# Nanobody substitutions against an actinomycete Hpt domain-containing protein

Target, an Hpt domain-containing protein from Actinomycetes: MSVFDEEALIKLGRDLTNMRFALQFAQRYRTMLAQRVDRILLALQEDDAVEAMDATLSLKVASTTVGTVELADLALLIEVDVRSRELARARELAARLPDAAARADRALADYLVA

Starting nanobody, numbered sequentially along the chain: QVQLQESGGGLVQAGGSLRLSCAGSGRISSFFEMAWFRQAPGKEREFVSSILVKKNITVYRDSVKGRFTIARDNAANAVYLQMNSLKPEDTAVYYCAADENLEDYSYWGQGTQVTVSS

A model of the two together, with the target as the first chain:
């Protein structure tokens, strides 16, 4: 399955009639990615369901927008468990976030002609 | 230093066609994005179309979509704008612009006049 779907960025650029903005958004997403992952992991470590939900939704929306579909799907699974207060299961899923984020970052870097 | 030069403007009747060309003194394949803008008298400069040079991804403002085509011609070291089904509201000075990275358009041509008569 794909880590990254470039059609999301193309759609964003075409919807805004500004491809430069779409690609700049993707660059900013890469710089914030580690912080977004760490925010989820910390919130789950502290059993802070409200913060975990905010952090998870932030990652899911940003990932869907840039097309890092593998990471967006993982964030969706974590969101379901946080919403259900199944925090132990959410932690198990979130343990996969660092590797998924590394794959997403590499895919975007390659696409942006890094 | 790369310089951009537009050509192909002129006077044409409504429904007609023109092809604008933007040639660079350097290699255009080194640019990240090239774009066409236009400015009618008394109006703000507006985006018309762009192409991500390496990826060949094109974007068009809605009012020209289906009528205008942006493409590169590496043999001529140029980007062109094929304008079909021209309307009087397309009358403007057309500018070519280029960007070497995702920062800002750093290179601009002097503009070429396109006039569409009814």
């Amino acid at each position: 399955m794909s880590v990254f779907d470039e059609e999301a960025l193309i759609k964003l650029g075409r919807d805004l009639t500004n491809m430069r903005f779409a690609l700049q958004f993707a660059q900013r997403y890469r710089t914030m990615l580690a912080q977004r992952v760490d925010r989820i992991l910390l919130a789950l470590q502290e059993d802070d369901a409200v913060e975990a939900m905010d952090a998870t939704l932030s990652l899911k929306v940003a990932s869907t927008t840039v097309g890092t579909v593998e990471l967006a799907d993982l964030a969706l699974l974590i969101e379901v468990d946080v919403r259900s207060r199944e925090l132990a299961r959410a932690r198990e899923l979130a343990a996969r976030l660092p590797d998924a984020a590394a794959r997403a970052d590499r895919a975007l870097a390659d696409y942006l002609v890094a | 230093q790369v310089q951009l030069q537009e050509s192909g403007g002129g006077l044409v009747q409504a429904g007609g066609s023109l092809r604008l060309s933007c040639a660079g003194s350097g290699r255009i394949s080194s640019f990240f994005e090239m774009a066409w803008f236009r400015q009618a008298p008394g109006k703000e400069r507006e985006f018309v179309s762009s192409i991500l040079v390496k990826k060949n991804i094109t974007v068009y403002r809605d009012s020209v979509k289906g009528r205008f085509t942006i493409a590169r011609d590496n043999a001529a070291n140029a980007v062109y704008l094929q304008m079909n089904s021209l309307k009087p509201e397309d009358t403007a000075v057309y500018y070519c612009a280029a960007d070497e990275n995702l920062e800002d358009y750093s290179y601009w041509g002097q503009g070429t006049q396109v006039t569409v008569s009814s």

All structures here are computed, and every stated effect on binding comes from a calculated interface score rather than an experiment.

## L102T and Y105F

Combining L102T and Y105F in CDR3 leaves predicted binding essentially unchanged, so the starting design remains the incumbent, the best design so far. Binder Leu102 packs against target Leu23 and makes a backbone hydrogen bond to target Gln24. The smaller threonine gives up the packing but keeps the bond, and the backbones of binder residues 102 and 103 now also bond to target Arg20, which may compensate. Phe105 lies against that arginine as Tyr105 does, suggesting that the hydroxyl is dispensable.

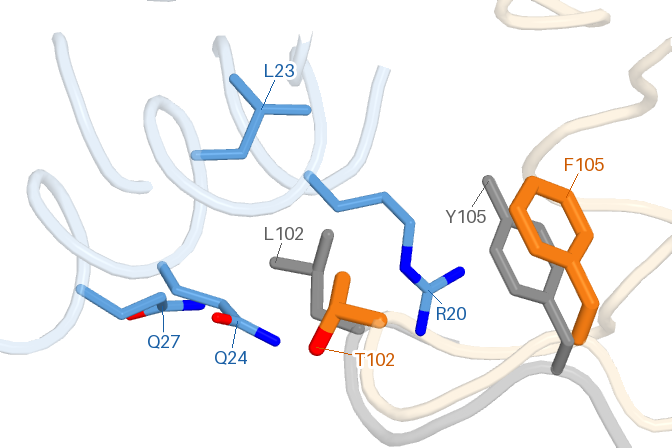
L102T and Y105F, with old side chains in gray, new ones in orange and target Arg20, Leu23, Gln24 and Gln27 in blue. Only one of the repeated predictions is pictured each time, with dashes for its possible hydrogen bonds; a bond that most other predictions lack is treated as absent in the text.

## I57W and Y105D

The variant carrying I57W and Y105D is predicted to diminish binding severely. In the incumbent, CDR2 residue Ile57 rests on target Ile10, and the binder's Tyr105 on target Arg20. The variant cannot be placed with confidence, so its contacts are unknown. Tryptophan may be too bulky for the first site, while aspartate, despite its complementary charge, offers the arginine no ring to lie against.

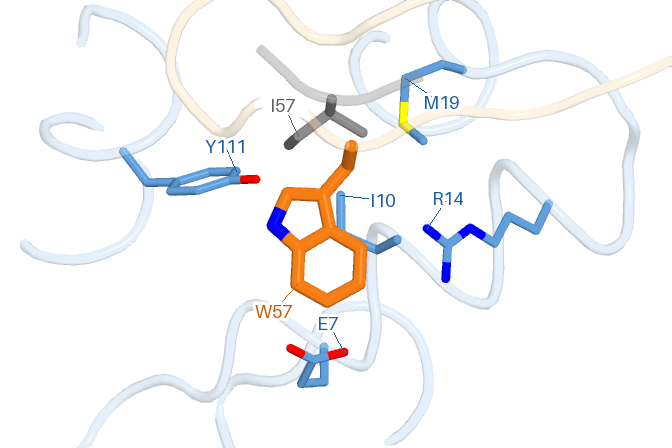
I57W beside target Glu7, Ile10, Arg14, Met19 and Tyr111.

## K54S and D99P

With K54S and D99P, the design is level with the incumbent by the score and is not kept. In CDR2, Lys54 has no steady target contact, whereas Ser54 hydrogen-bonds to the backbone of target Ala114. In CDR3, proline gives up the salt bridge from Asp99 to target Arg20 but still packs there. The arginine also gains packing from binder Glu33 and bonds to the binder backbone at 102 and 103. The Asp99 salt bridge thus appears replaceable.

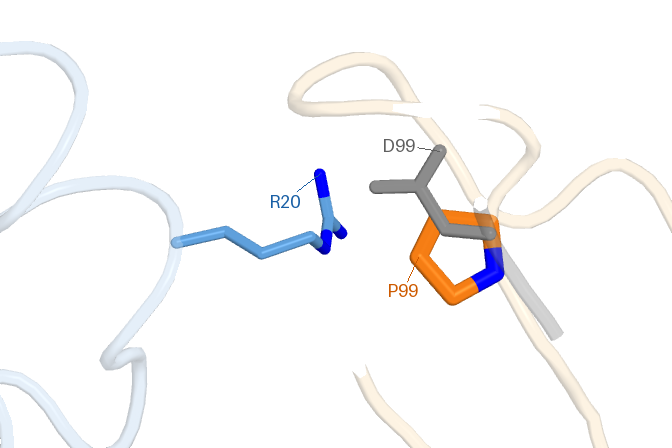
D99P next to target Arg20.

## V53I and E103D

V53I with E103D is predicted neither to stabilize nor to destabilize the complex, and the incumbent stands. CDR2 position 53 makes no lasting contact as either valine or isoleucine. Binder Glu103 only grazes target Arg20 and Gln24, while Asp103 bonds to Arg20 through its backbone. Both substitutions are conservative and peripheral, which probably explains their lack of effect.

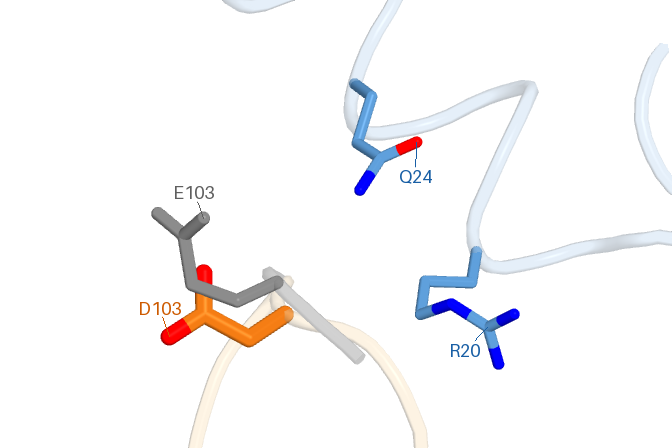
E103D near target Arg20 and Gln24.

## L52I and K55Y

Introducing L52I and K55Y into CDR2 is predicted to destabilize the complex greatly. The incumbent's Leu52 sits against target Met19 and Leu23, and its Lys55 packs along target Tyr111 while hydrogen-bonding to that residue's backbone. No reliable pose emerges for the variant. A rigid ring may be unable to copy the flexible lysine's reach, though the altered branching at 52 could also contribute.

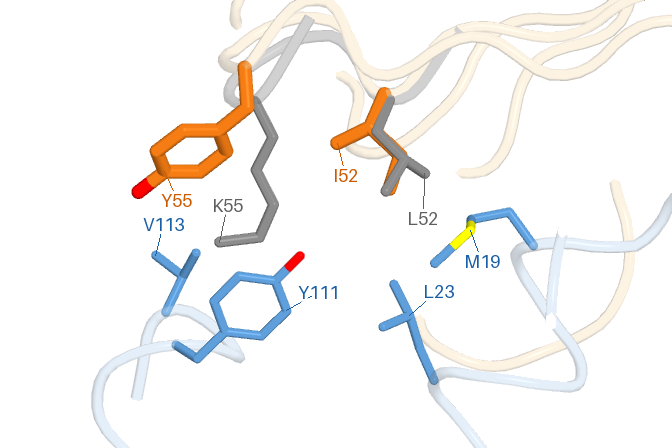
L52I and K55Y, laid onto the earlier design's pose, with target Met19, Leu23, Tyr111 and Val113.

## F32M and K55W

The F32M and K55W variant is inferior by the score. Met32 in CDR1 retains the contact of Phe32 with target Leu23 and adds target Leu112. Trp55 packs against target Leu23, Tyr111 and Leu112 and hydrogen-bonds to Tyr111, while binder Lys54 takes over the bond to the Tyr111 backbone.

The pose shifts, however. Binder framework residue Phe47 leaves target Thr17, binder Ile57 leaves target Ile10, and the backbone of binder Thr58 loses its bond to target Arg14. The new hydrophobic contacts seem not to repay these losses elsewhere.

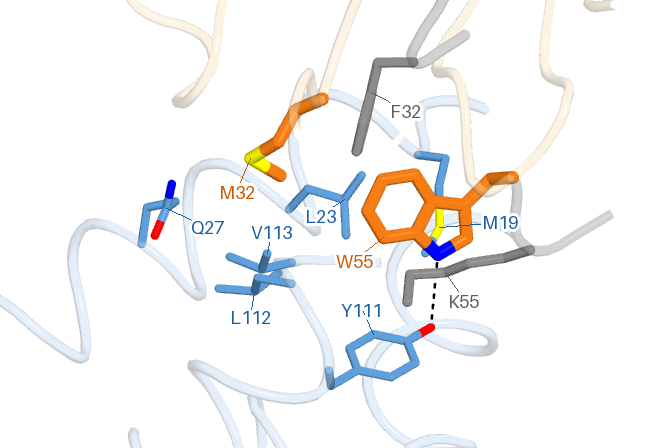
F32M and K55W among target Met19, Leu23, Gln27, Tyr111, Leu112 and Val113.

## I57T and T58I

Exchanging neighboring CDR2 residues through I57T and T58I is predicted to diminish binding. The incumbent uses Ile57 to cover target Ile10 and the Thr58 backbone to bond to target Arg14. The variant's placement is uncertain. Since a backbone bond needs no particular side chain, the loss of nonpolar surface at 57 is a plausible cause, but the two effects are not separated.

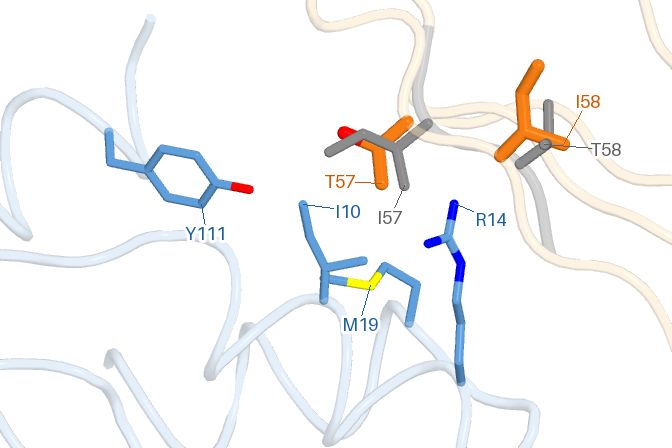
I57T and T58I with target Ile10, Arg14, Met19 and Tyr111.

## L52V and L102I

L52V and L102I together make no appreciable difference to predicted binding and are not carried forward. The shorter Val52 still touches target Met19 but no longer reaches target Leu23. Binder Ile102 preserves the leucine's contacts, adding packing on target Gln24 and a backbone bond to target Arg20. Both sites appear to tolerate these aliphatic replacements, although a gain at one could mask a loss at the other.

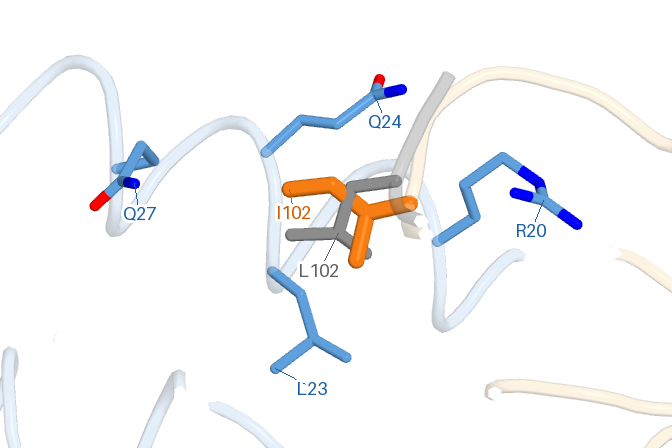
L102I facing target Arg20, Leu23, Gln24 and Gln27.

## L102F and D104Y

Placing aromatics in CDR3 with L102F and D104Y is predicted to destabilize the complex. In the incumbent, Leu102 fits against the target helix at Leu23 and Gln24, and Asp104 just brushes target Arg20. The model finds no dependable arrangement for the variant. The rings may crowd the loop or change its shape.

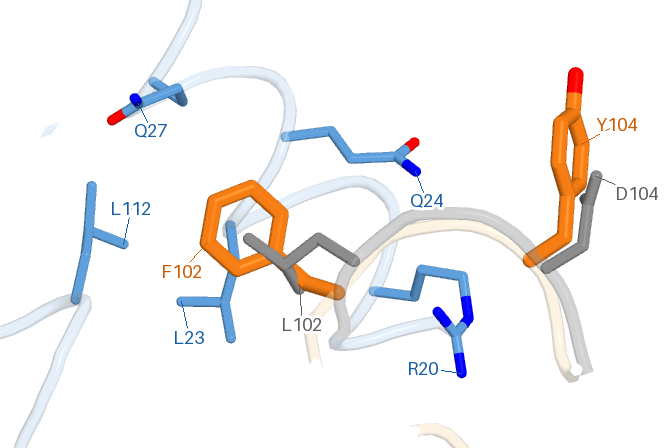
L102F and D104Y near target Arg20, Leu23, Gln24, Gln27 and Leu112.

## D99W and L102V

By the score, D99W plus L102V ties with the incumbent, which stays. Binder Trp99 packs on target Arg20 but cannot form the aspartate's salt bridge, and the arginine also loses its salt bridge with binder Glu33 and its packing with binder Tyr105. Val102 falls short of target Leu23, though its backbone bonds to Arg20 and Gln24. The broad indole may stand in for some lost interactions, but the contacts do not fully explain the tie.

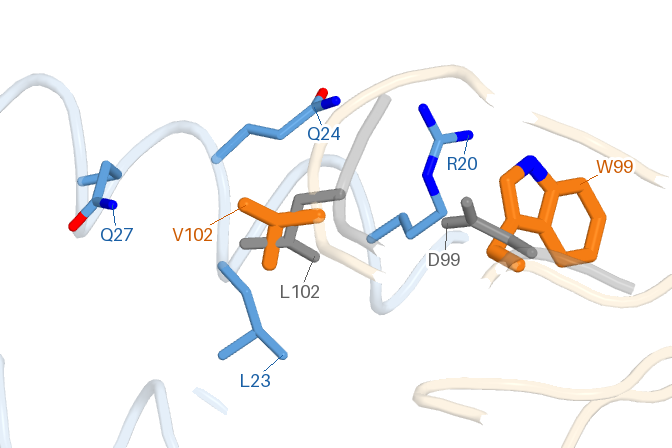
D99W and L102V with target Arg20, Leu23, Gln24 and Gln27.

## F32L and D104G

The pairing of F32L and D104G is predicted to boost binding, and this variant becomes the incumbent. Binder Leu32 packs on target Leu23 as the phenylalanine did, and Gly104, like the aspartate, scarcely meets target Arg20. The differences lie nearby: binder Glu33 and Leu102 now pack against Arg20, while binder Val59 loses contact with target Met19. A smaller residue at 32 or a more flexible backbone at 104 may let the loops settle around the arginine, but neither substitution is tested alone.

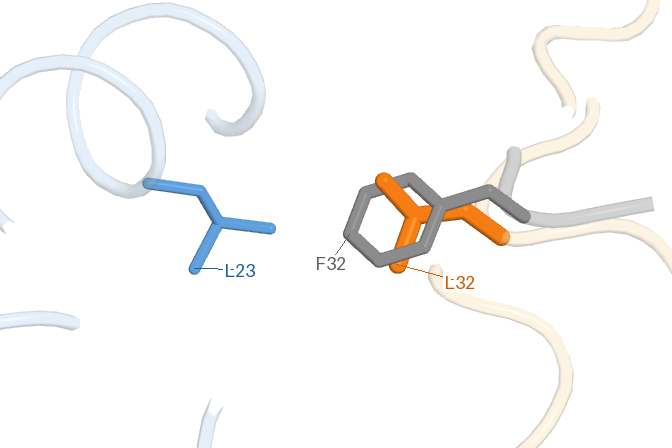
F32L against target Leu23.

## K54V and I57Y

Adding K54V and I57Y to the new incumbent gives a variant that is far inferior by the score and has no trustworthy pose. Binder Lys54 has no steady contact to lose, whereas binder Ile57 packs on target Ile10. As with tryptophan, an aromatic at 57 may be too large, although valine at 54 could also distort CDR2.

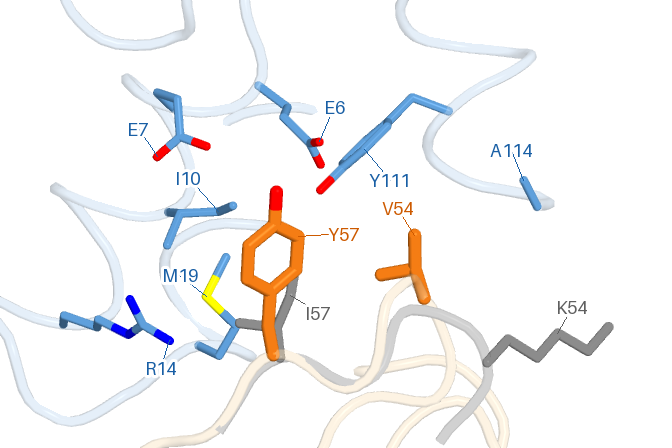
K54V and I57Y, laid onto the earlier design's pose, with target residues including Ile10, Arg14, Met19, Tyr111 and Ala114.

## L102Q and G104L

A steep drop in binding is predicted for L102Q with G104L. The incumbent's Leu102 packs against target Arg20, Leu23 and Gln24 and bonds to Gln24 through its backbone, but Gln102 keeps only a glancing contact with Gln24. Binder Leu104 hardly engages Arg20, just as with glycine.

Binder Glu33 and Tyr105 also stop packing on Arg20, and binder Leu32 leaves Leu23. A new contact between binder Ile57 and target Met19 is apparently little compensation for this loosening along the helix.

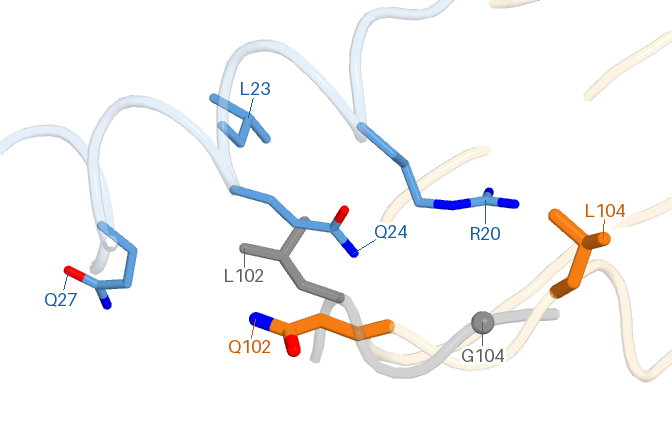
L102Q and G104L beside target Arg20, Leu23, Gln24 and Gln27.

## L102Y and E103W

The L102Y and E103W variant is predicted to destabilize the complex strongly. Binder Tyr102 maintains the leucine's contacts with target Leu23 and Gln24 but not its packing on target Arg20. Binder Trp103 replaces a glutamate with no steady contact and merely skims target Arg20, Gln24 and Arg28. Trading an acid for a largely unused ring near arginines may be costly, but the modest contact changes leave the size of the drop unexplained.

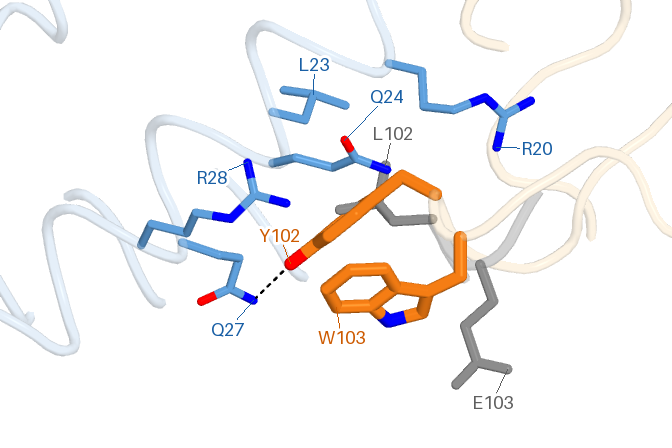
L102Y and E103W with target Arg20, Leu23, Gln24, Gln27 and Arg28.

## I57Q and G104N

Together, I57Q and G104N are predicted to diminish binding sharply, and the binder's position becomes uncertain. Glutamine puts a polar amide where binder Ile57 meets the nonpolar target Ile10. Asparagine restricts the CDR3 backbone where Gly104 passes target Arg20. Either change could weaken the fit.

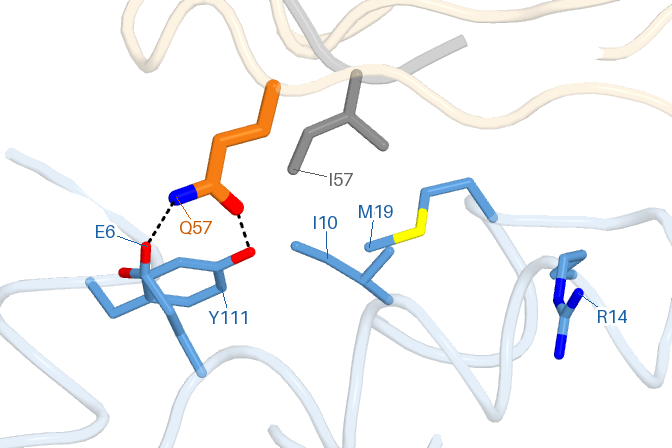
I57Q among target Glu6, Ile10, Arg14, Met19 and Tyr111.

## L102Q and G104N

Pairing L102Q with G104N yields a variant inferior by the score. Binder Gln102 packs on target Leu23 and makes backbone bonds to target Arg20 and Gln24, but lacks the leucine's packing on those latter residues. The binder's Glu103 backbone also bonds to Arg20, while Asn104 remains marginal. Added backbone bonds seem insufficient here.

This variant differs from L102Q with G104L only at 104 and loses less ground, so asparagine appears better tolerated there than leucine, at least alongside Gln102.

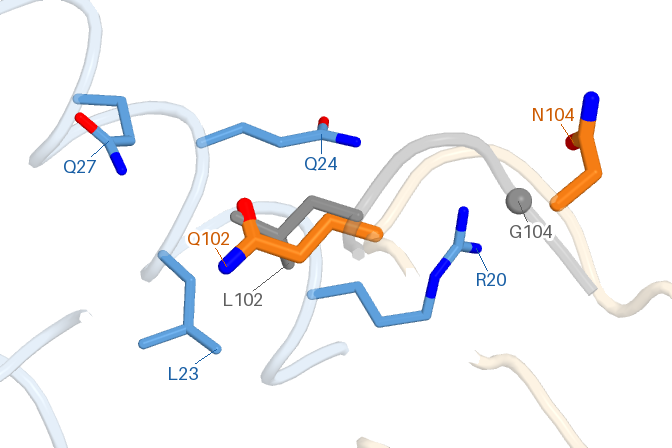
L102Q and G104N next to target Arg20, Leu23, Gln24 and Gln27.

## D99W and L102Q

D99W combined with L102Q is predicted to destabilize the complex severely, leaving no credible pose. The substitutions remove both the salt bridge of binder Asp99 and the nonpolar side chain of binder Leu102 from around target Arg20. Trp99 was tolerated alongside Val102 in the starting design, so glutamine or the changed background may be responsible. Every variant with Gln102 has lost ground, though always with a second substitution.

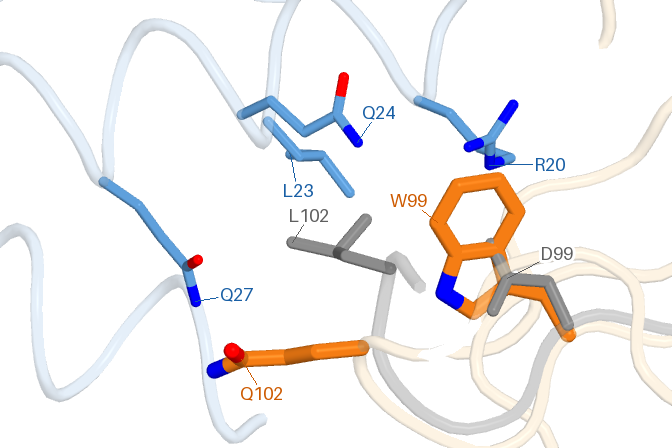
D99W and L102Q, laid onto the earlier design's pose, with target Arg20, Leu23, Gln24 and Gln27.

## D99A and Y105F

D99A with Y105F is predicted to stabilize the complex, and the variant takes over as incumbent. Binder Ala99 gives up the salt bridge and nearly all contact with target Arg20, while Phe105 preserves the ring packing there. Binder Leu32 moves from target Leu23 to Arg20, and binder Ile57 and Val59 both gain contact with target Met19.

With Glu33 still pairing with the arginine, a second binder acid may be unnecessary, and removing polar groups could permit a closer fit. Phe105 brought no gain when paired with L102T, but that different context does not establish alanine as the cause.

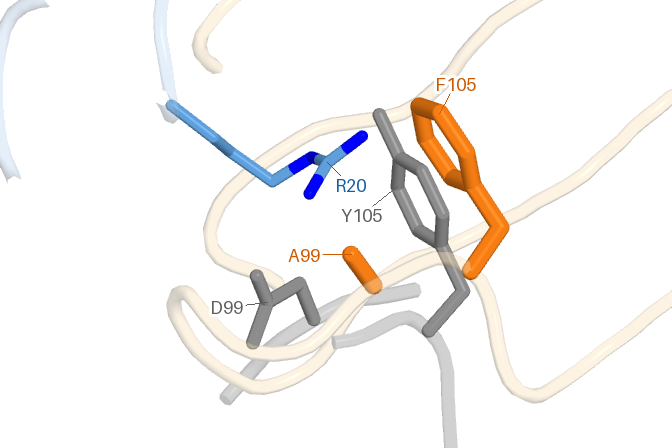
D99A and Y105F around target Arg20.

## E33R and F105L

The variant with E33R and F105L is greatly inferior by the score and is discarded. In the incumbent, CDR1 residue Glu33 forms a salt bridge with target Arg20, and the binder's Phe105 packs on the same residue. No convincing pose remains after the change. Arginine at 33 would set like charges together, and leucine at 105 removes a flat surface suited to the guanidinium group, so both probably contribute.

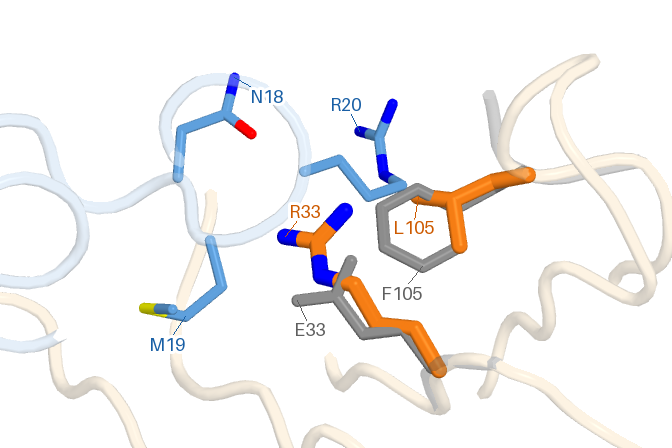
E33R and F105L, laid onto the earlier design's pose, with target Asn18, Met19 and Arg20.

## The resulting design

The best design carries F32L, D99A, D104G and Y105F. It is predicted to bind far more strongly than the starting nanobody, and its interface is modelled with confidence.

Final sequence: QVQLQESGGGLVQAGGSLRLSCAGSGRISSFLEMAWFRQAPGKEREFVSSILVKKNITVYRDSVKGRFTIARDNAANAVYLQMNSLKPEDTAVYYCAAAENLEGFSYWGQGTQVTVSS

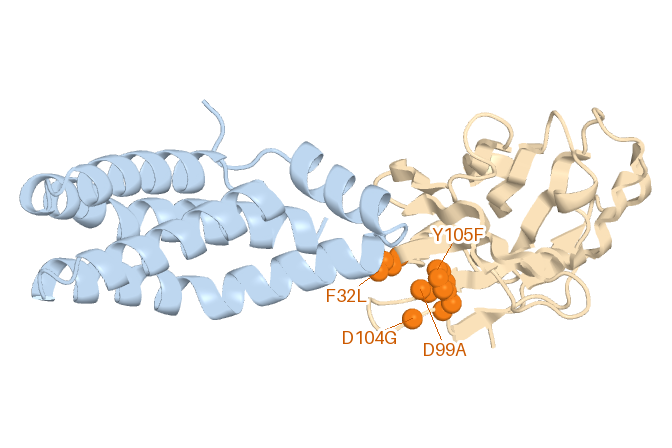
The final complex, with the target in pale blue, the binder in pale orange and side chains that differ from the start as orange spheres.

## What the target wants from a binder

The predictions favor close packing around target Arg20, with an acid at binder position 33, an aromatic ring at 105 and leucines at 32 and 102. Binder Leu102 also reaches target Leu23, Gln24 and Gln27, and its backbone bonds to Arg20 and Gln24. Small residues at binder positions 99 and 104 accompany the predicted gains, although each arrived with another substitution.

Elsewhere, the models favor aliphatic side chains at binder positions 52, 57 and 59, which together cover target Ile10, Met19 and Leu23. Binder Phe47 on target Thr17, the binder Thr58 backbone on target Arg14, and binder Lys55 along target Tyr111 complete the interface.

The predictions disfavor variants with aromatics at binder positions 55, 57 or 102, polar residues at 57, glutamine at 102, larger replacements for Gly104, or a positive charge at 33. These cautions all come from paired substitutions, so they are firmest where the pattern recurs, as at 57 and 102. Extra local contacts are not favored when they pull the rest of the binder out of place.